Client: My target is the large ribosomal subunit protein uL18c, from Ochrophyta: MKTIKGTPNRPRLVIFRSHRHFYAQVIDDQNARTLFSCSTLDPIIRTKLSSGQNCDAAKIVGKELGSILIKNNLDQVVFDRKFKPFHGRIAAFADGAREAGLNF

The starting nanobody is: EVQLVESGGGLVQPGGSLRLSCVGSGRSLENYRSGWYRQAPGQEPEFLARIRSDGSTGYADSVKGRFTISRDLAKSTVYLQMDYLKPEDTAVYYCNANDLARYRLAWGQGTQVTVSS

Here is the predicted structure of the unmutated complex.
Amino acid sequence: MKTIKGTPNRPRLVIFRSHRHFYAQVIDDQNARTLFSCSTLDPIIRTKLSSGQNCDAAKIVGKELGSILIKNNLDQVVFDRKFKPFHGRIAAFADGAREAGLNF
Amino acid sequence: EVQLVESGGGLVQPGGSLRLSCVGSGRSLENYRSGWYRQAPGQEPEFLARIRSDGSTGYADSVKGRFTISRDLAKSTVYLQMDYLKPEDTAVYYCNANDLARYRLAWGQGTQVTVSS
Repeated sequence: MKTIKGTPNRPRLVIFRSHRHFYAQVIDDQNARTLFSCSTLDPIIRTKLSSGQNCDAAKIVGKELGSILIKNNLDQVVFDRKFKPFHGRIAAFADGAREAGLNF
Repeated sequence: EVQLVESGGGLVQPGGSLRLSCVGSGRSLENYRSGWYRQAPGQEPEFLARIRSDGSTGYADSVKGRFTISRDLAKSTVYLQMDYLKPEDTAVYYCNANDLARYRLAWGQGTQVTVSS
């Protein structure tokens, strides 16, 4: 099965969730490395949340990760949106990342 | 490890222009992404402009049309041309550079820009 791959100039943005939390990673597939990660478990983000499972939490993670990438002059990503059951949280995450300045 | 030094800041009247320079040393900037940011006292840093490793550029909406980022790889220098300056552009201006293969972000020490009549 063909998978989405990122490069150093357009790394792969992937999301996943656990029972209580939302996670995002930025991956450089060419060098097999995770460049950045962000989640509702991060202390800075936890202080902004009442829950790690809702759309508001997803948006905050998206905005924080987007801000980290922009700080590193990395505004272009390939969003790996593989089929997922929670479209609402994925959309909220994308809104947050785009508010921070990411293009995808 | 690249080391960055900004220069070109100063006092300028509203409507004036300045060109900031960010000189890199230690390594070529050819494979780096570079950007300009500013920070006023008590505020979060604000992104202004970036130049990617392929030479393409991006700008914040607040400065689009007034600021221009460029670079001269032979001089290891990134520039920010600032036109039509306003008092609200007063801040310390920083450049940075990043080579994601090494996961190292380098910042300059900053140069003060003051726009005042």

How does it sit on the target?

Consultant: The structures are models, and whether a change strengthens binding, weakens it or leaves it alone is computed rather than measured. Numbering runs sequentially along each chain, not by an antibody scheme.

The nanobody covers a target helix end, Ile70 to Asn72, and the following loop. Framework Tyr37 and CDR3 Asn96 and Asn98 form hydrogen bonds there, while CDR2 Arg50 and Arg52 form salt bridges with target Asp75. Binder Arg33 and Ser53 reach another loop, at target Pro8 and Asn9, and binder Tyr103 rests on target Leu35.

Client: What happens with binder Ser34 to Leu together with Ser53 to Tyr?

Consultant: Ser34, in CDR1, grazes target Asn73, and Ser53, in CDR2, hydrogen-bonds to target Asn9. Predicted affinity decreases, so the starting design remains the baseline. The mutant has no reliable placement on the target. Either larger side chain might crowd the interface, but their effects cannot be separated.

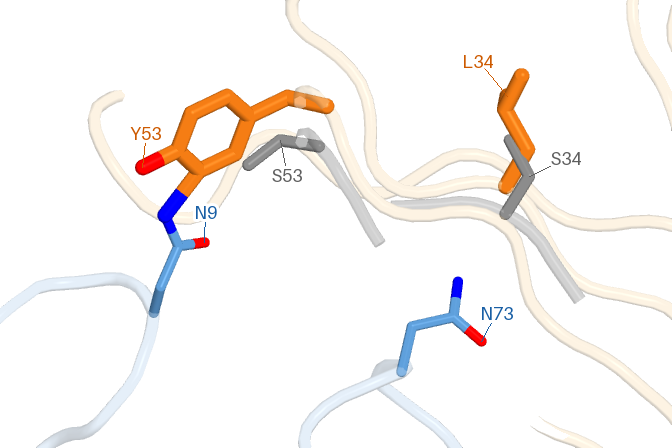
Binder Ser34 to Leu and Ser53 to Tyr near target Asn9 and Asn73, with old side chains gray, new ones orange and target residues blue. Here and below, any dashes link polar atoms that lie close in one sampled model; the text counts only contacts that most of the models share.

Client: And binder Arg52 to Leu?

Consultant: This CDR2 arginine pairs with target Asp75. Predicted affinity increases greatly, and the mutant becomes the baseline. Leu52 gives up the salt bridge and lies against target Asn9. Exposed charge pairs can contribute little because water competes for them, so compact packing may be worth more in this setting.

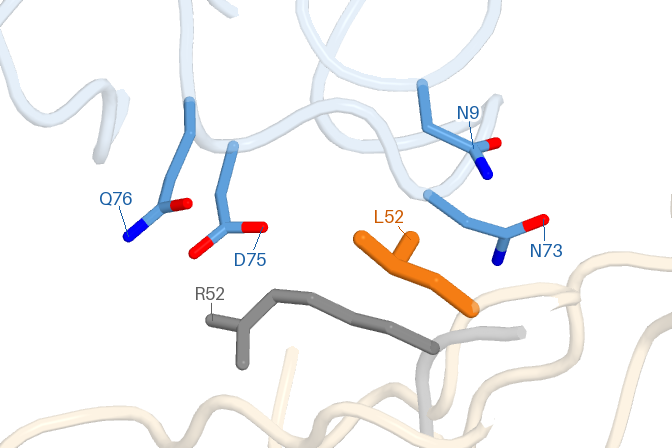
Binder Arg52 to Leu, with target Asn9, Asn73, Asp75 and Gln76.

Client: With Leu52 in place, what about binder Ser34 to Val?

Consultant: The serine only brushes target Asn73. There is a large decrease in predicted affinity, and Ser34 stays. Valine makes equally little contact, but its neighbors rearrange: binder Arg33, Tyr37 and Asn98 lose hydrogen bonds to the target backbone, while other contacts form. The cost may be indirect, since valine's own contact does not explain it.

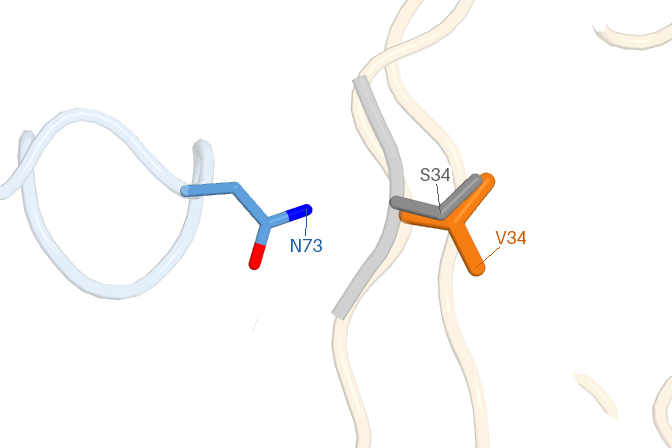
Binder Ser34 to Val beside target Asn73.

Client: How about binder Arg33 to Asn with Leu100 to His?

Consultant: In the baseline, CDR1 Arg33 hydrogen-bonds to target Asn9 and the backbone of Pro8 and Asn72, and lies along Asn73 and Leu74. CDR3 Leu100 skims target Asn9. Predicted affinity decreases sharply, and neither change is kept. No dependable pose emerges. Losing arginine's reach across both loops could matter, but so could adding histidine.

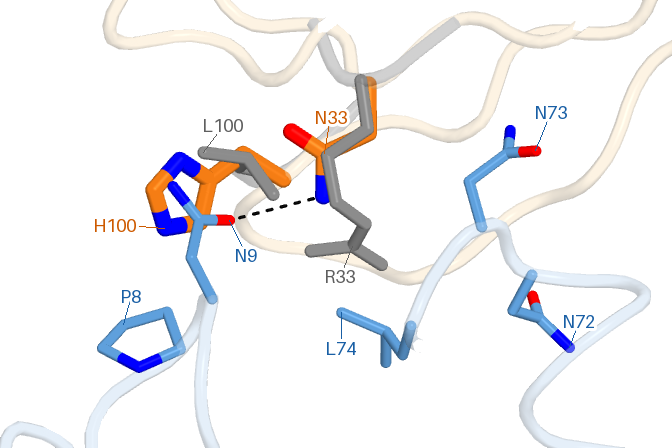
Binder Arg33 to Asn and Leu100 to His, with target Pro8, Asn9 and Asn72 to Leu74.

Client: What does binder Leu105 to Lys do?

Consultant: Leu105, in CDR3, leans on target Lys71. Predicted affinity is essentially unchanged, so the baseline stands. The new lysine hydrogen-bonds to target Asn72, and hydrogen bonds elsewhere are both gained and lost, which plausibly evens out.

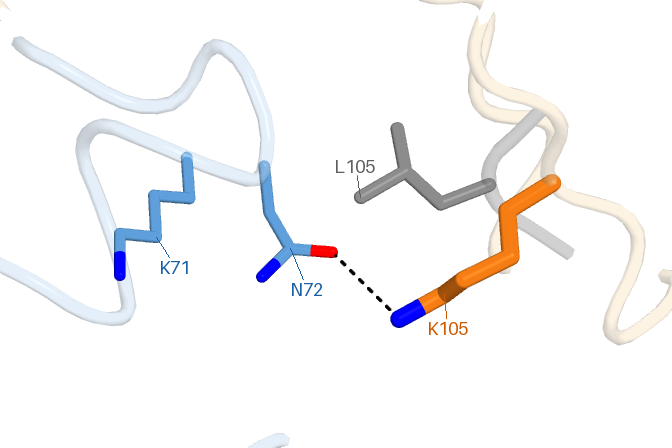
Binder Leu105 to Lys near target Lys71 and Asn72.

Client: And binder Leu105 to Phe?

Consultant: This replaces the same leucine against target Lys71. Here predicted affinity decreases, and leucine is retained. The ring finds no lasting contact with the target, although binder Asn98 and Leu100 gain some packing. A rigid ring may fit this helix end less readily than leucine or flexible lysine.

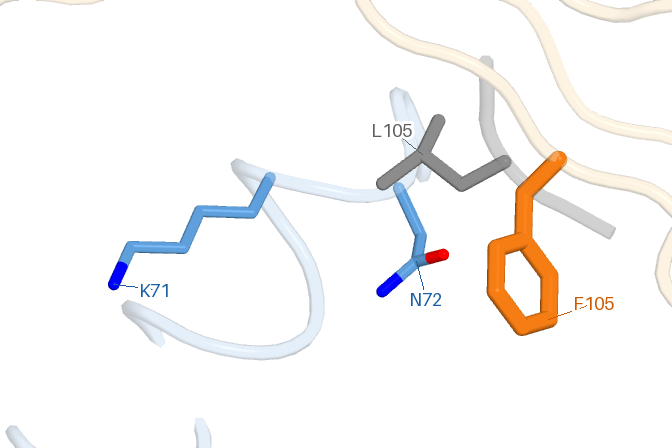
Binder Leu105 to Phe near target Lys71 and Asn72.

Client: What about binder Ser34 to Gln?

Consultant: Ser34 sits at the fringe of target Asn73. Predicted affinity holds about level, and the change is not carried forward. Glutamine also just grazes that residue, while binder Leu105 loses its packing against target Lys71. Size alone therefore seems not to explain the valine result; branching near the backbone might matter in this baseline.

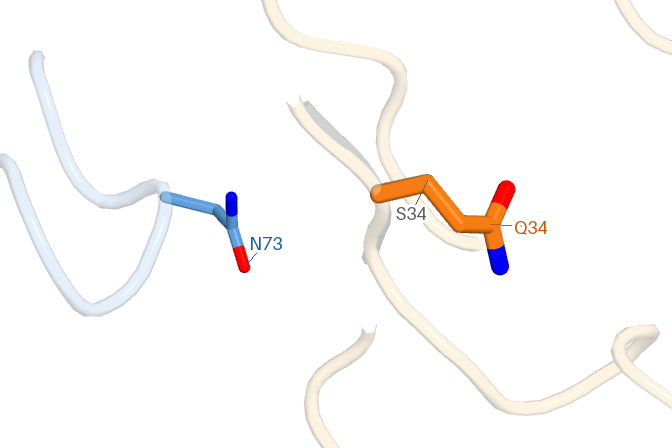
Binder Ser34 to Gln beside target Asn73.

Client: How does binder Asn96 to Arg fare?

Consultant: This CDR3 asparagine hydrogen-bonds to target Asn73 and the backbone of Lys71. Predicted affinity decreases steeply, so Asn96 stays. The mutant cannot be placed with confidence. A short amide can both donate and accept hydrogen bonds at close range, a geometry that long, charged arginine probably cannot reproduce.

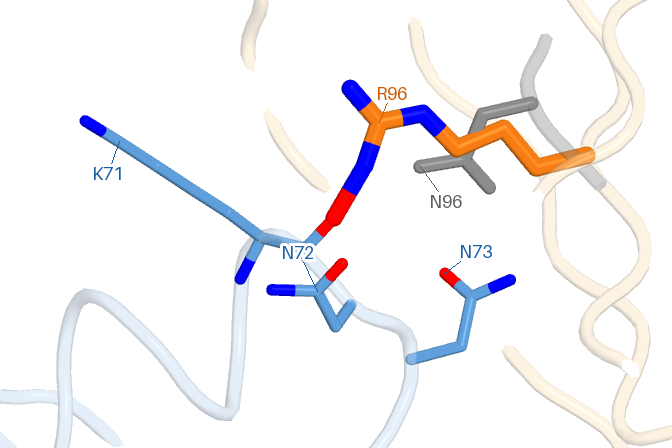
Binder Asn96 to Arg, with target Lys71, Asn72 and Asn73.

Client: And binder Gly35 to Tyr?

Consultant: Gly35, in CDR1, has only glancing contact with target Asn73. The result is a large decrease in predicted affinity, and glycine is kept. Without a trustworthy pose the reason is uncertain, but there may be no room for a ring so near the target loop.

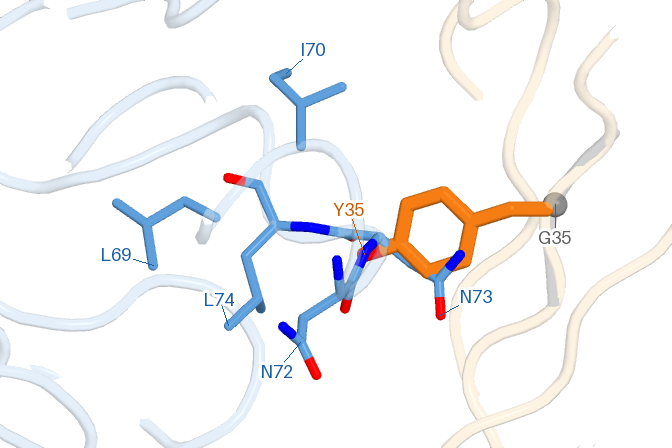
Binder Gly35 to Tyr laid onto the earlier design's pose, with target Leu69, Ile70 and Asn72 to Leu74.

Client: What if binder Leu52 goes back to Arg, along with Asn98 to Ile?

Consultant: Leu52 rests on target Asn9, while CDR3 Asn98 hydrogen-bonds to the side chain and backbone of target Asn72. Predicted affinity increases, making this the baseline. Arg52 regains its salt bridge with target Asp75, Ile98 settles against target Leu74, and binder Arg33 switches hydrogen-bond partners.

This mutant differs from the starting design only by Ile98, so the gain over the start belongs to that change. Covering a target leucine with a hydrophobic side chain probably pays more than the polar contacts it replaces.

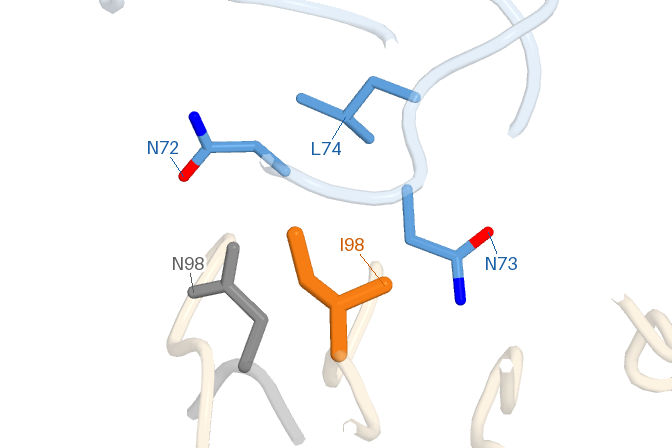
Binder Asn98 to Ile, with target Asn72, Asn73 and Leu74.

Client: From there, what about binder Tyr103 to Phe?

Consultant: CDR3 Tyr103 now nestles among target Pro8, Pro11, Asp28, Leu35 and Leu74, and hydrogen-bonds to the backbone of Thr7 and Pro8. Predicted affinity decreases, so tyrosine stays. Phenylalanine preserves most of the packing but loses those hydrogen bonds and the Pro8 contact, suggesting that the hydroxyl ties the ring to that loop.

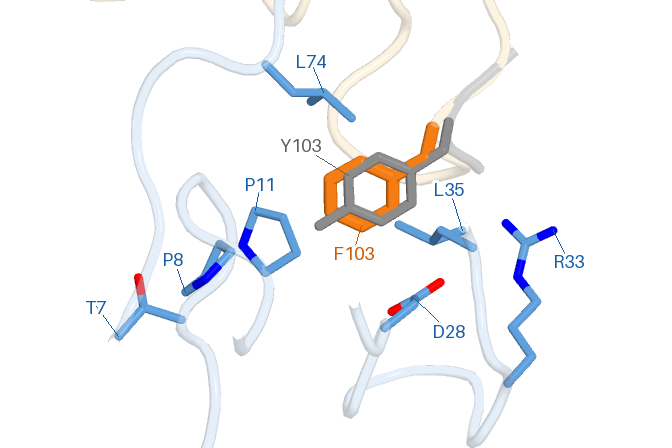
Binder Tyr103 to Phe among target Thr7, Pro8, Pro11, Asp28, Leu35 and Leu74.

Client: And binder Tyr103 to Met?

Consultant: This removes the ring from that same target patch, as well as the hydroxyl. Predicted affinity decreases greatly, leaving the baseline as it is. No convincing bound arrangement appears. Alongside the milder loss with phenylalanine, this suggests that the flat aromatic shape matters beyond simple hydrophobicity.

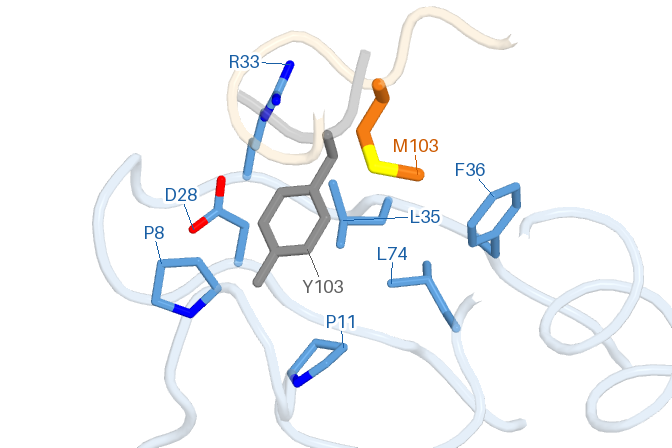
Binder Tyr103 to Met among target Pro8, Pro11, Asp28, Leu35 and Leu74.

Client: What comes of binder Arg50 to Tyr with Arg52 to Lys?

Consultant: Both CDR2 arginines form salt bridges with target Asp75, and Arg50 also hydrogen-bonds to target Asn73. The pair brings a steep decrease in predicted affinity and is dropped. The pose is too uncertain to read. Tyrosine removes a charge and lysine lacks arginine's broad hydrogen-bonding group, so either could loosen the hold on Asp75.

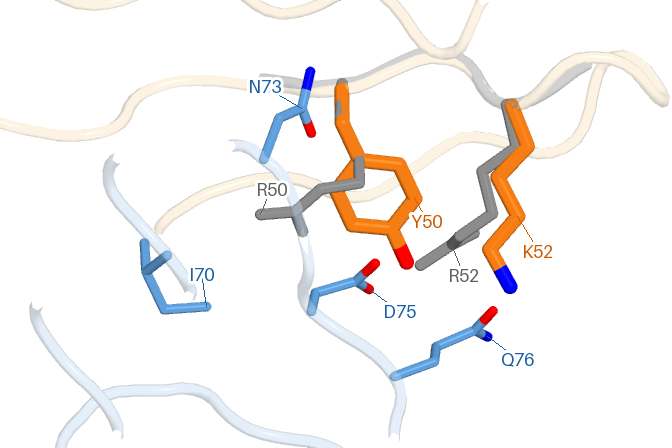
Binder Arg50 to Tyr and Arg52 to Lys laid onto the earlier design's pose, with target Ile70, Asn73, Asp75 and Gln76.

Client: What does binder Ser34 to Val do in this baseline?

Consultant: Here the backbone of Ser34 hydrogen-bonds to target Asn73. Predicted affinity stays about the same, and serine remains. Valine only brushes Asn73, while binder Ile98 gains packing against it, perhaps compensating. The same change is very costly alongside binder Leu52 and Asn98, so its effect appears to depend on its surroundings.

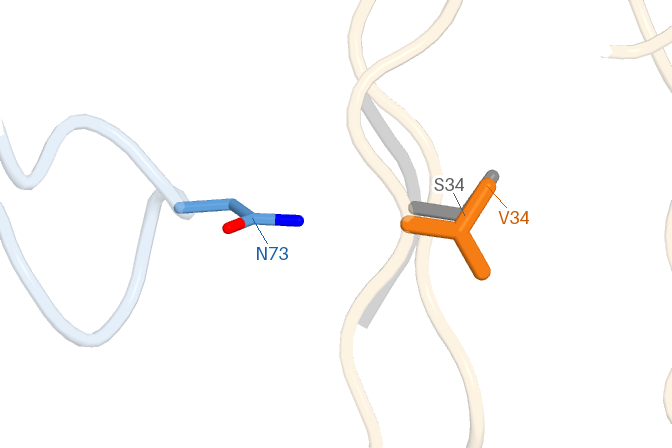
Binder Ser34 to Val beside target Asn73.

Client: And binder Arg33 to Asn on its own?

Consultant: That arginine now hydrogen-bonds to the backbone of target Asn9 and Asn73, lies against Asn73 and pairs with Asp75. Predicted affinity increases, and Asn33 joins the baseline. It keeps the packing and the bond to target Asn73's backbone. Binder Arg50 and Ile98 gain packing on Asn73, and Arg50 bonds to the backbone of target Ile70, though binder Tyr103 loses contact with target Thr7 and Pro11.

The shorter side chain may let its neighbors settle closer. This does not prove His100 responsible for the earlier paired result, because the baseline differs.

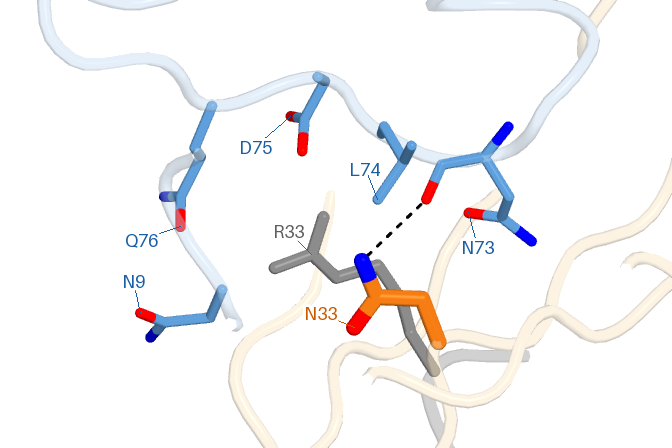
Binder Arg33 to Asn, with target Asn9 and Asn73 to Gln76.

Client: What about binder Ser34 to Ala?

Consultant: Ser34 again makes only faint contact with target Asn73. Predicted affinity shows no real change, so the baseline is kept. Alanine sits much the same way, suggesting that the serine hydroxyl contributes little here.

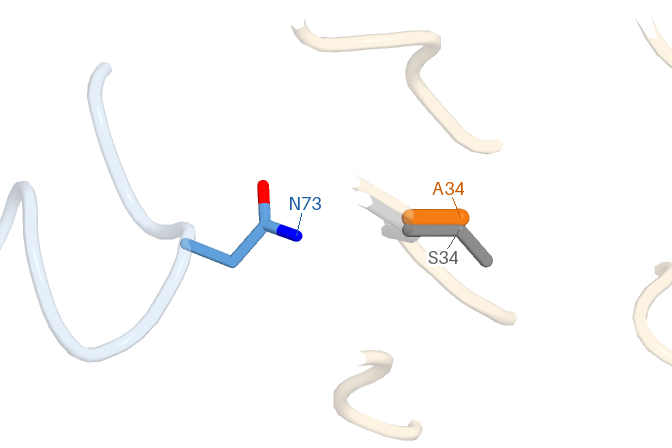
Binder Ser34 to Ala beside target Asn73.

Client: Which design is best overall?

Consultant: The one carrying Arg33 to Asn and Asn98 to Ile, with a confidently modelled interface and a large increase in predicted affinity over the start: EVQLVESGGGLVQPGGSLRLSCVGSGRSLENYNSGWYRQAPGQEPEFLARIRSDGSTGYADSVKGRFTISRDLAKSTVYLQMDYLKPEDTAVYYCNAIDLARYRLAWGQGTQVTVSS

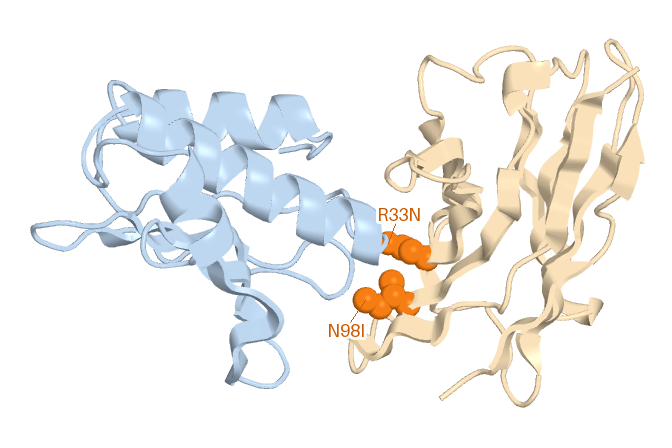
The whole final complex, with the target pale blue, the binder pale orange and the changed side chains, Asn33 and Ile98, as orange spheres.

Client: So what does this target want from a binder?

Consultant: The predictions favor a close polar fit around target Ile70 to Asn73, supplied by short amides at binder positions 33 and 96 together with Tyr37. They favor hydrophobic Ile98 over target Leu74, and tyrosine at binder position 103, with its ring against target Leu35 and Leu74 and its hydroxyl near the backbone of Pro8. Binder Arg50 and Arg52 complement target Asp75, although leucine at 52 is preferred when position 98 is asparagine.

On the binder, they disfavor tyrosine at 35, arginine at 96, phenylalanine at 105, phenylalanine or methionine at 103, and Tyr50 combined with Lys52. Position 34 offers no predicted gain among the residues tried, and a change tolerated there in one baseline can be costly in another.